# Reading a nanobody interface against a PqqD family chaperone

The target is an HPr-rel-A system PqqD family peptide chaperone from Saprospirales, possibly a single domain of it, and the binder is a 112-residue nanobody.

Target sequence: MPDDPKLPSQKAPAMKLNPNIALSESGFLFHASTGDSYTVNPTGLHILQLIRQERSIQEIEETLTETYDLGELQAKEDVHDYLQYLRQLKIVIDE

Starting design: EVQLVESGGGLVQAGGSLRLSCVASGITGRIPNLAWYRQPPGNERDWVATIVPFMMTYADSVKGRFTVSRDNAKNTLYLQMNSLEPEDTATYYCWDKQRNIWGQGTLVTVSS

The predicted pose of the binder on its target:
Amino acid sequence: MPDDPKLPSQKAPAMKLNPNIALSESGFLFHASTGDSYTVNPTGLHILQLIRQERSIQEIEETLTETYDLGELQAKEDVHDYLQYLRQLKIVIDE
Amino acid sequence: EVQLVESGGGLVQAGGSLRLSCVASGITGRIPNLAWYRQPPGNERDWVATIVPFMMTYADSVKGRFTVSRDNAKNTLYLQMNSLEPEDTATYYCWDKQRNIWGQGTLVTVSS
């Protein structure tokens, strides 16, 4: 079906990087609201950058399978677990 | 049956180091969410560190001294503890959040 009603034009994904997060190119994160700091590995940093660029979860998963040689199921599971923990820490928030 | 077994505890002088291991049995593949907790004598279990895909987090009391890591091929979680203090004395437990399973614990005693 060429006109799927579930494909809204211009609608952003349901999540975004919390505006109070300062993210460095080294993978250091500072949460300005809580004063907490965190470190992610290079893959984790890449995912956060894709979130900041408003990439969909599917695009993030594809990047992991193509760039880091992860299987499709592993990439899906790892991204899911990572994002869930990032939401718990309020590093990633829903729009 | 999935089981977690901690090891590596013992008696160490203040300023010393220990490395704890948590081996998961009965699991094939990945263990995505693992954590270390500790229970000081007579107290509640306190969170120490968590490892998830791509990220590690630590309690403020252990940042800079403890490092969590894992070897997915061996289904093993590690806790490297440096610059140990008497306040680090506790039974250390690993926890698989996804399955809500705890290990039996390993005792760490730090003498002054």
């Amino acid at each position: 079906m060429p006109d799927d009603p579930k494909l809204p034009s211009q609608k952003a994904p349901a999540m975004k990087l919390n505006p109070n997060i300062a993210l460095s190119e080294s993978g250091f994160l500072f949460h300005a609201s809580t004063g907490d700091s965190y470190t992610v590995n290079p893959t984790g940093l890449h995912i956060l950058q894709l979130i900041r660029q408003e990439r969909s979860i599917q695009e993030i998963e594809e990047t992991l399978t193509e760039t880091y040689d992860l299987g499709e199921l592993q990439a899906k599971e790892d991204v899911h677990d990572y994002l869930q923990y990032l939401r718990q820490l309020k590093i990633v928030i829903d729009e | 049956e999935v089981q977690l077994v901690e090891s590596g505890g013992g008696l160490v002088q203040a300023g010393g180091s220990l490395r704890l291991s948590c081996v998961a049995s009965g699991i094939t593949g990945r263990i995505p969410n693992l954590a270390w907790y500790r229970q000081p004598p007579g107290n509640e279990r306190d969170w120490v560190a968590t490892i998830v895909p791509f990220m590690m987090t630590y309690a403020d009391s252990v940042k800079g001294r403890f490092t969590v890591s894992r070897d997915n091929a061996k289904n093993t979680l590690y806790l490297q503890m440096n610059s140990l203090e008497p306040e680090d004395t506790a039974t250390y437990y690993c926890w698989d959040k996804q399955r809500n399973i705890w290990g039996q614990g390993t005792l760490v005693t730090v003498s002054s």

Numbering runs sequentially along each chain, with no antibody scheme. Every structure and binding outcome here comes from computer prediction, and none is measured.

The starting design sits on the target mainly through CDR2. Binder F54 lies among target T43, G44, I47, D78 and Y82, and its backbone hydrogen-bonds to that of target N41. Binder M55 meets the target's Y38, V40, Y82, Y85, L86 and L89, while binder T50, V52 and T57 gather around target Y85. From CDR1, R30 forms salt bridges with E77, D78 and D81 on a target helix, where binder P32 and P53 also rest.

## Candidate 1

Problem: What happens with R30G in CDR1 and F54S in CDR2?

Solution: The pair is predicted to destabilize the complex severely. No reliable pose emerges, so the new contacts are unknown. Glycine cannot make arginine's salt bridges, and serine lacks the ring that lay against target I47 and Y82. Either loss could be responsible, and the starting design stays.

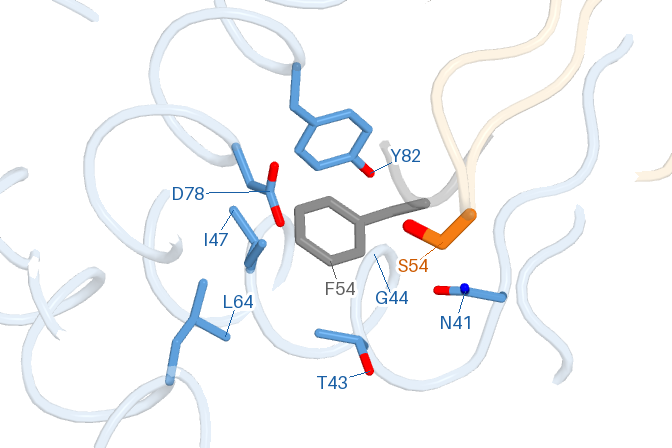
F54S laid onto the earlier design's pose, with the old side chain gray, the new one orange, and target residues including N41, I47, D78 and Y82 blue. These views use one predicted model apiece and draw its polar contacts as dashes; the text follows the consensus of the predictions, so the two can differ.

## Candidate 2

Problem: How does P53L, in CDR2, affect the complex?

Solution: It is predicted to stabilize it. Proline touched target D78 and D81, whereas leucine touches D81 and Y82, whose ring plausibly suits a greasy side chain. Neighbors shift too: binder M56 settles against target T39 and N41, M55 trades target L89 for I91, and P32 and T50 loosen their contacts. P53L carries forward into the best design so far.

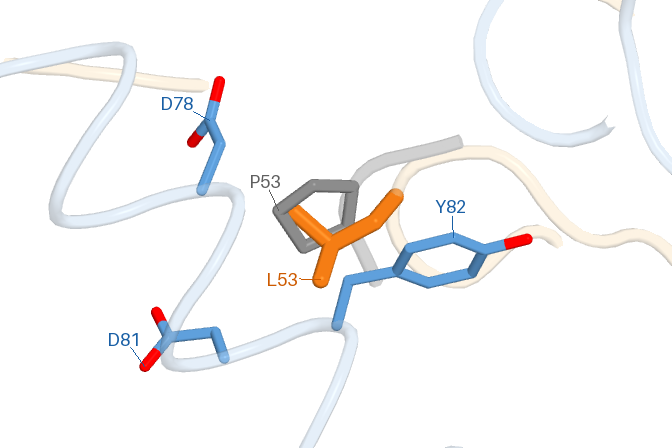
P53L beside target D78, D81 and Y82.

## Candidate 3

Problem: What follows from V52F and F54L, both in CDR2?

Solution: Strong destabilization is predicted. Binder F52 rests on target Y85, as valine did. L54 keeps the backbone hydrogen bond but no longer reaches target I47 or D78. An underfilled pocket is a likely explanation, though the bulkier F52 may contribute.

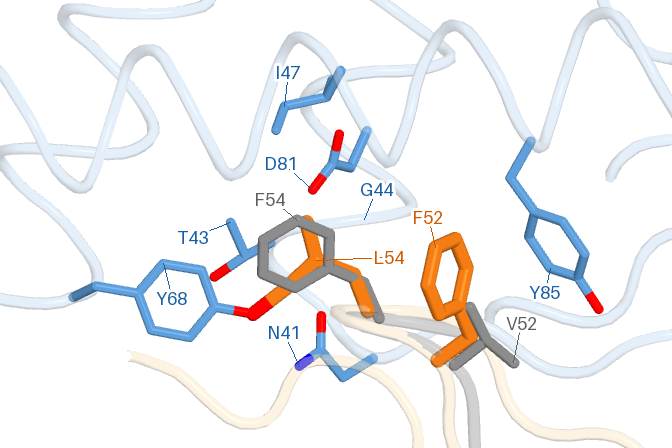
F54L and V52F with target N41, T43, I47, D81 and Y85.

## Candidate 4

Problem: Methionine and isoleucine are both hydrophobic, so how does M55I fare?

Solution: This change is predicted to destabilize the complex. Isoleucine retains target Y38, Y82 and Y85 but loses V40 and I91. In this setting, the shorter, branched side chain seems to reach less of the hydrophobic patch.

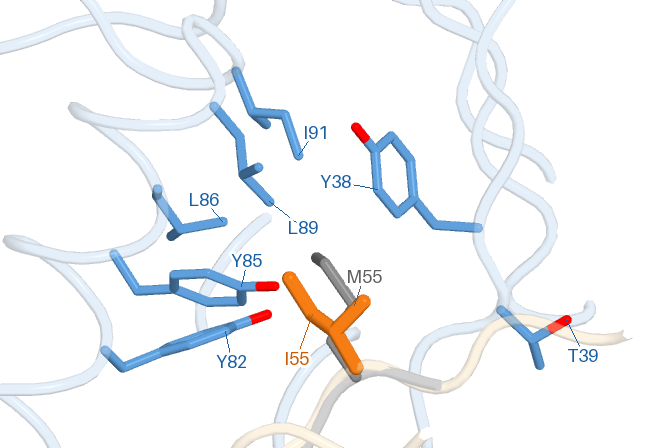
M55I among target Y38, Y82, Y85 and I91.

## Candidate 5

Problem: What do L53F and M56L do together in CDR2?

Solution: They are predicted to destabilize the complex greatly. Binder F53 adds target Y85 to its contacts. L56 keeps the backbone hydrogen bond to target T39 but stops packing against T39 and N41, and binder T57 leaves target Y38. The larger ring may displace the loop, or leucine may fit the strand poorly.

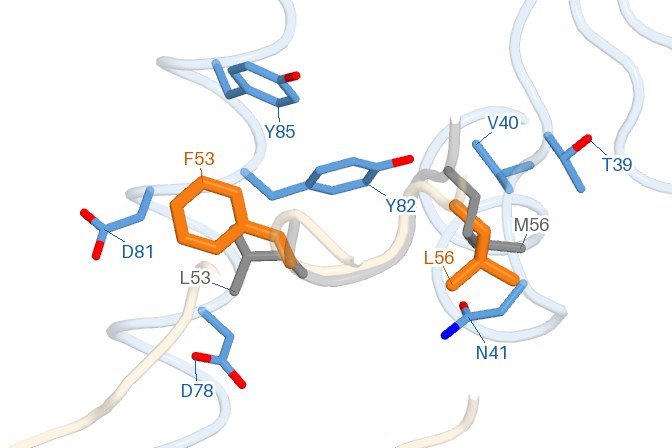
L53F and M56L near target T39, N41, D81, Y82 and Y85.

## Candidate 6

Problem: What if M55I is accompanied by F54Y?

Solution: Predicted stability is about unchanged. Binder I55 again loses target V40 and I91, while Y54 occupies phenylalanine's pocket and hydrogen-bonds to target D78. Since M55I alone was unfavorable, tyrosine appears to compensate. The best design so far still carries only P53L.

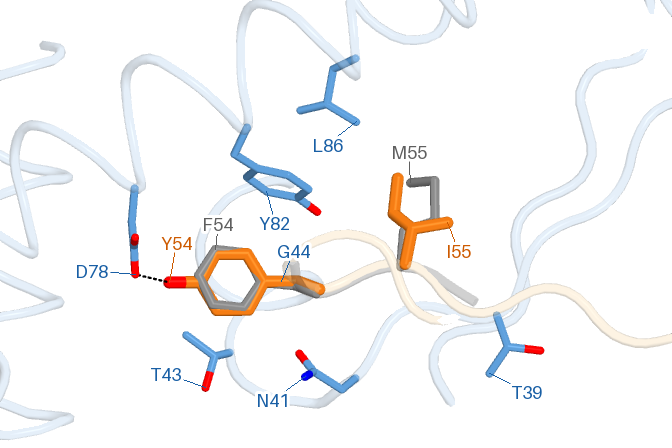
F54Y and M55I with target T39, N41, D78, Y82 and L86.

## Candidate 7

Problem: How does the design respond to R30K with M56L?

Solution: The model predicts a large destabilization. Binder R30 bridged target D78 and D81, but lysine holds only D78. L56 stays on target T39 and loses N41. Both positions give something up, so this candidate cannot apportion the cost.

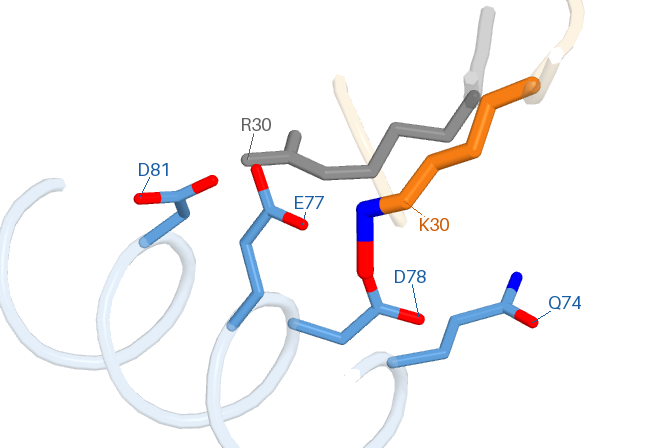
R30K beside target Q74, E77, D78 and D81.

## Candidate 8

Problem: What comes of T57V and Y58D, toward the end of CDR2?

Solution: The complex is predicted to be destabilized. Threonine packed against target Y38, whereas valine only grazes S37 and Y38. Aspartate gives up tyrosine's faint touch on target T39, and binder M56 loses target N41. Together they seem to loosen the loop along the target's strand.

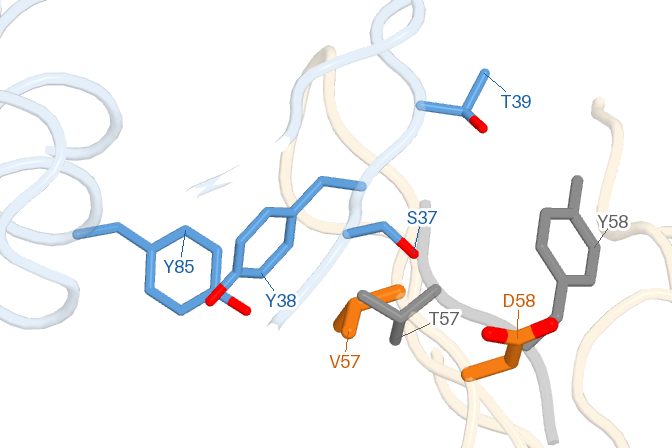
T57V and Y58D near target S37, Y38, T39 and Y85.

## Candidate 9

Problem: What is the effect of N33Y in CDR1 with F54Y in CDR2?

Solution: These changes are predicted to stabilize the complex. Binder N33 had no lasting contact, but Y33 lies against target Y85. Y54 keeps the pocket contacts and adds a hydrogen bond to target D78, and binder R30 and L53 pack more closely on the acidic helix. Candidate 6 supports a role for Y54, while Y33's share is unknown. Both changes carry forward.

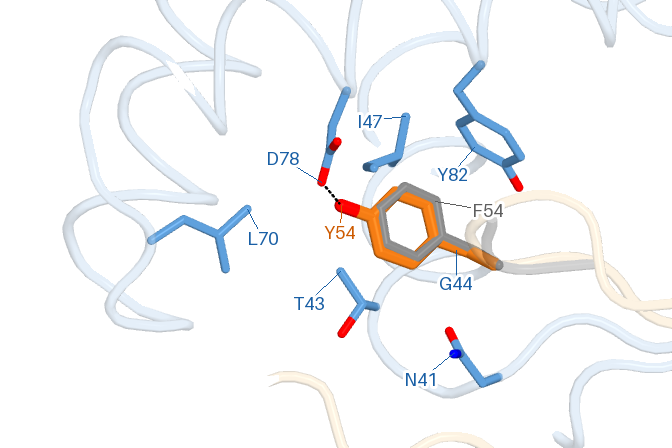
F54Y among target N41, T43, G44, I47, D78 and Y82.

## Candidate 10

Problem: What happens when glutamine enters twice, as R30Q and Y58Q?

Solution: The prediction is a destabilized complex. Binder Q30 offers a hydrogen bond to target D78 in place of salt bridges to E77, D78 and D81. Q58 makes no persistent contact, and binder M56 again loses target N41. The missing charge probably matters, although position 58 may share the cost.

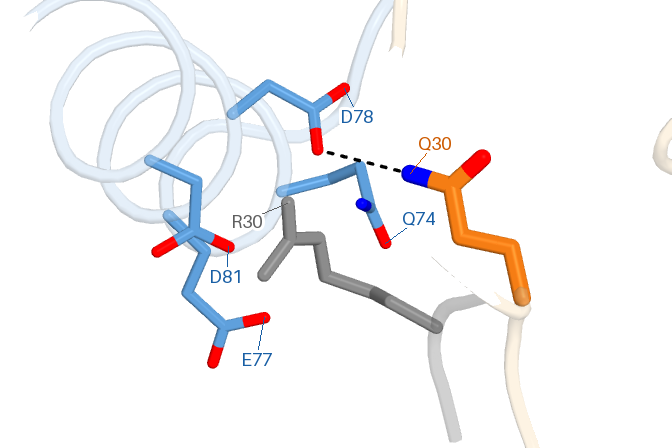
R30Q facing target Q74, E77, D78 and D81.

## Candidate 11

Problem: Where do L53G and M55L leave the design?

Solution: They are predicted to destabilize the complex sharply. Glycine gives up leucine's packing on target D78, D81 and Y82, and may also make the loop floppier. Binder L55 keeps target Y38 and V40 and gains L89, but loses Y85, L86 and I91. The combined effect is likely a thinner hydrophobic interface.

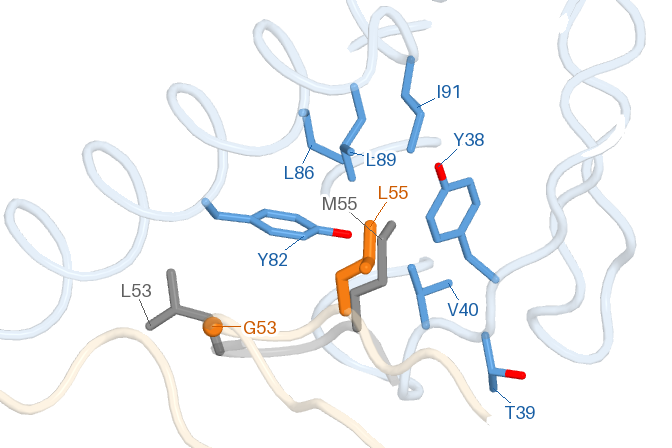
M55L and L53G with target Y38, V40, Y82, L89 and I91.

## Candidate 12

Problem: R30K preserves the positive charge, so what does it do alone?

Solution: It is predicted to destabilize the complex heavily. Lysine still pairs with target D78 and D81, but loses the bridge to E77 and the packing against E77 and D78. Arginine's broad, flat guanidinium group probably spans this acidic cluster in a way that lysine's compact amine cannot.

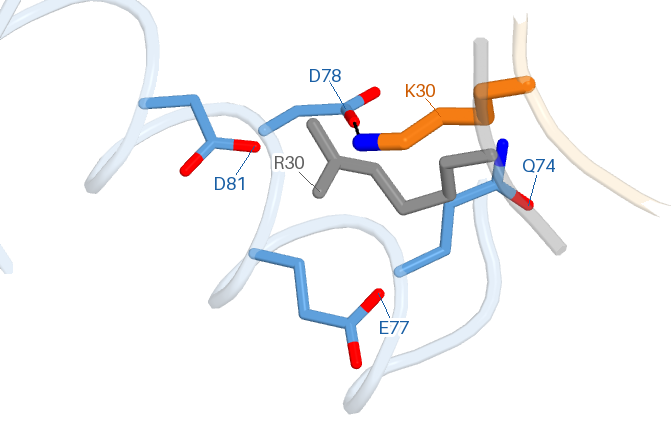
R30K with target Q74, E77, D78 and D81.

## Candidate 13

Problem: How does P32I in CDR1 combine with M55I?

Solution: Together they are predicted to stabilize the complex. Binder I32 packs against target D81, which proline only brushed. I55 keeps target Y38, V40 and Y85 and gains Y82, while losing L86 and I91. Given candidate 4, P32I may supply the gain, but I55 has different neighbors now and neither change is isolated here. Both join the best design so far.

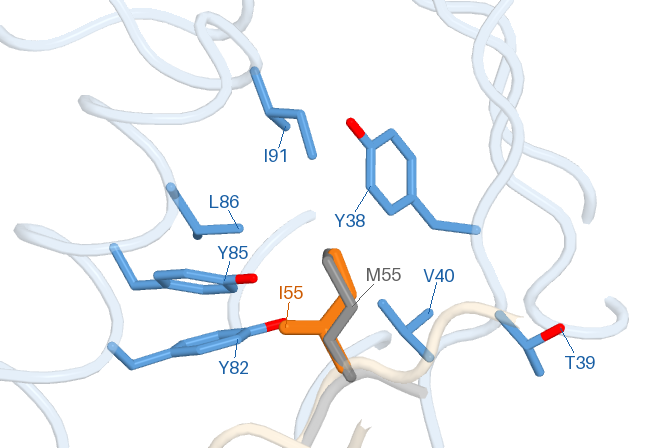
M55I among target Y38, V40, Y82, Y85, L86 and I91.

## Candidate 14

Problem: What does M56Y do in CDR2?

Solution: Tyrosine here is predicted to destabilize the complex. It keeps the backbone hydrogen bond to target T39 and the packing on T39 and N41, and even adds V40. The contacts do not explain this outcome.

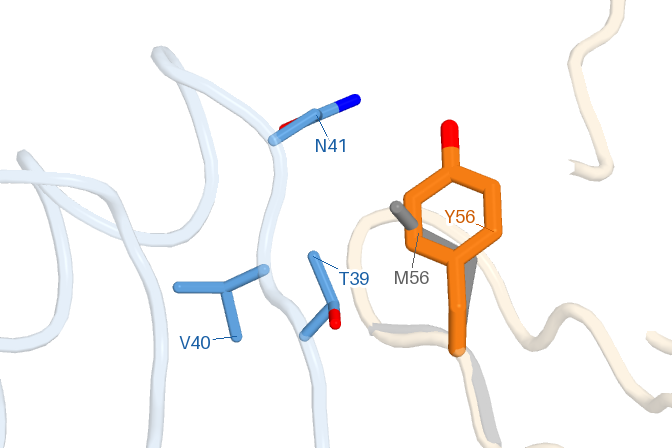
M56Y beside target T39, V40 and N41.

## Candidate 15

Problem: What results from L53V with T57D?

Solution: The predicted stability hardly moves. Binder V53 touches target D78, D81 and Y82 just as leucine did, and D57 remains against target Y38. Preserved contacts suggest some tolerance at both positions, though opposing effects could cancel. Neither change is kept.

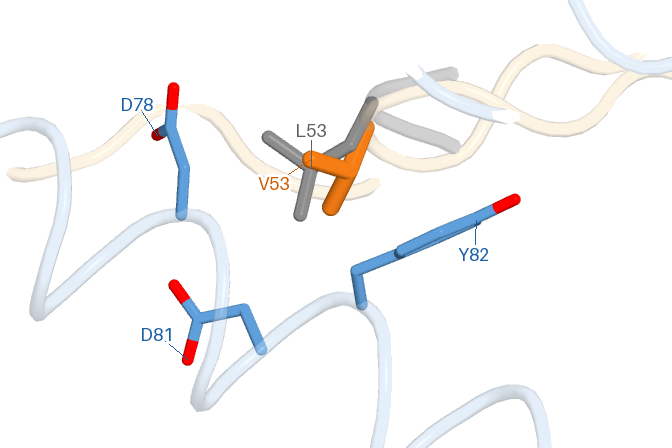
L53V against target D78, D81 and Y82.

## Candidate 16

Problem: How do I32V and Y54S play out?

Solution: A major destabilization is predicted, and the model finds no dependable pose. Valine trims the side chain that touched target D81, while serine removes the ring from the pocket and probably cannot reach target D78. Candidate 1 also had S54 and no settled pose, which points toward that change without isolating it.

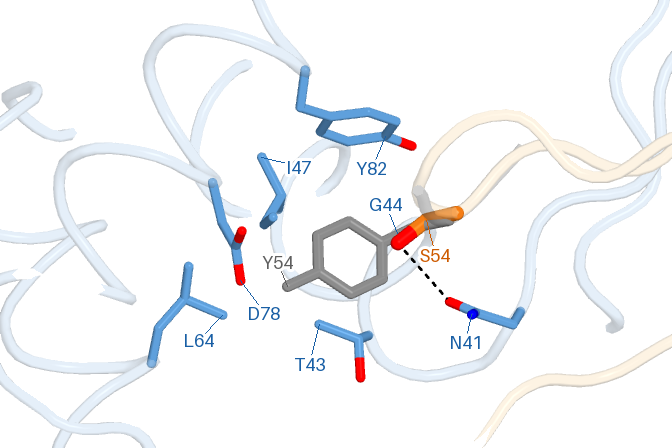
Y54S with target N41, T43, G44, I47, D78 and Y82.

## Candidate 17

Problem: What happens if Y54N accompanies a return to methionine, I55M?

Solution: The complex is predicted to be strongly destabilized. Binder N54 makes an additional hydrogen bond to target N41 but loses T43, I47 and D78. M55 regains target I91, while binder I32 leaves target D81 and framework K63 loses its hydrogen bond to target S37. Methionine served in earlier designs, so the missing ring is the likelier cause.

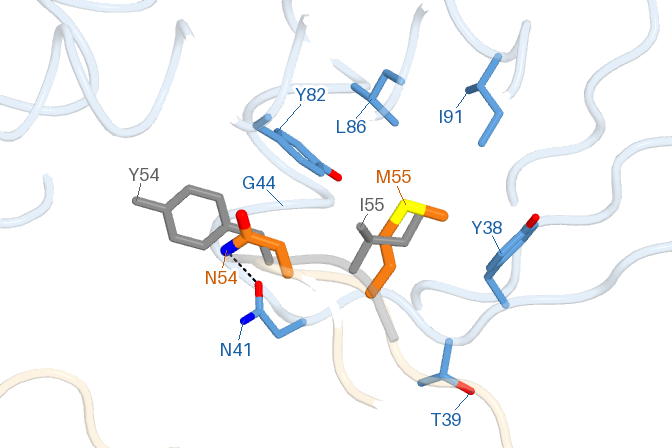
Y54N and I55M with target Y38, N41, G44, Y82 and I91.

## Candidate 18

Problem: What is the combined effect of R30K and Y54L?

Solution: They are predicted to destabilize the complex by a wide margin. Binder K30 loses target E77, as in candidate 12. L54 loses target I47 and D78, as in candidate 3, and binder I32 slips off target D81. Lysine alone was costly, so leucine's share remains uncertain.

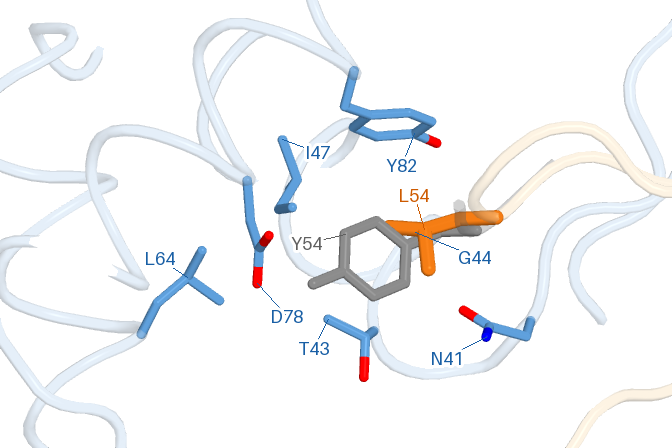
Y54L among target N41, T43, G44, I47, D78 and Y82.

## Candidate 19

Problem: What does the longer side chain of V52M bring to CDR2?

Solution: It is predicted to leave stability essentially level. Valine touched target Y85, and methionine extends to D81 and Y82 as well. The added contacts bring no clear benefit, so valine stays.

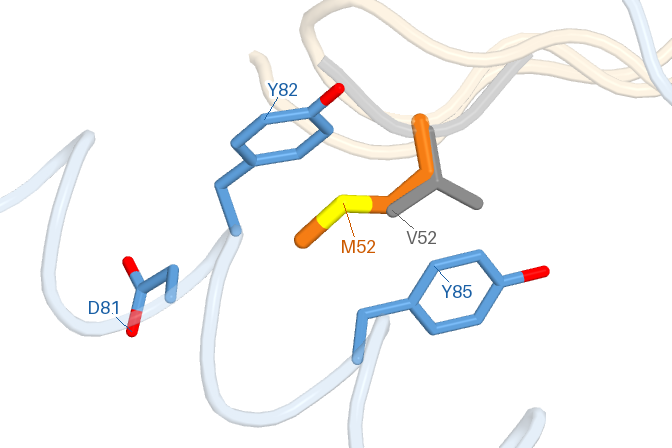
V52M beside target D81, Y82 and Y85.

## The resulting design

The overall best is candidate 13, which carries P32I, N33Y, P53L, F54Y and M55I. Its modelled interface is confident, and it is predicted to form a far more stable complex than the starting design.

Final design: EVQLVESGGGLVQAGGSLRLSCVASGITGRIIYLAWYRQPPGNERDWVATIVLYIMTYADSVKGRFTVSRDNAKNTLYLQMNSLEPEDTATYYCWDKQRNIWGQGTLVTVSS

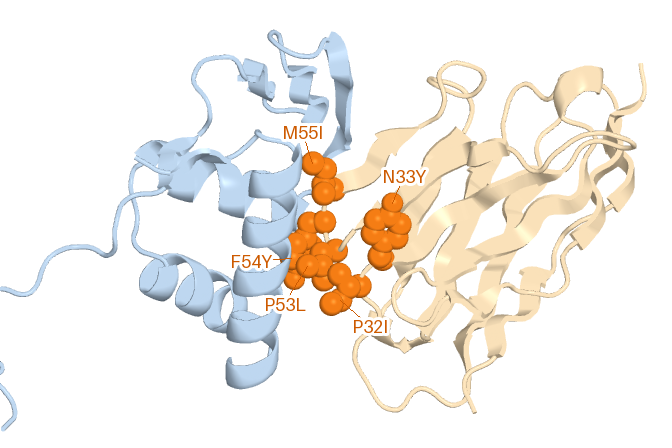
The whole final complex, with the target pale blue, the binder pale orange, and side chains that differ from the start as orange spheres.

## What this target wants

The predictions favor arginine at binder position 30, facing target E77, D78 and D81. Even lysine is a poor substitute. At binder position 54 they favor an aromatic ring that reaches target I47, preferably tyrosine with its hydrogen bond to D78. Every candidate with serine, asparagine or leucine there fares much worse, though each also carries another change.

Around these anchors, the predictions favor hydrophobic packing. Leucine, or perhaps valine, suits binder position 53 against target Y82. Methionine or isoleucine at binder position 55 covers target Y38, V40 and Y85, with the choice depending on its surroundings. In CDR1, I32 on target D81 and Y33 on target Y85 each arrive as part of a favorable pair.

Binder positions 54 and 56 also make backbone hydrogen bonds to target N41 and T39, and methionine is the preferred side chain at 56. The predictions argue against tyrosine there and, less firmly because these changes come in pairs, against leucine at 56, glycine or phenylalanine at 53, and replacing Y58. Extra contacts alone, as with M56Y and V52M, do not ensure better predicted binding.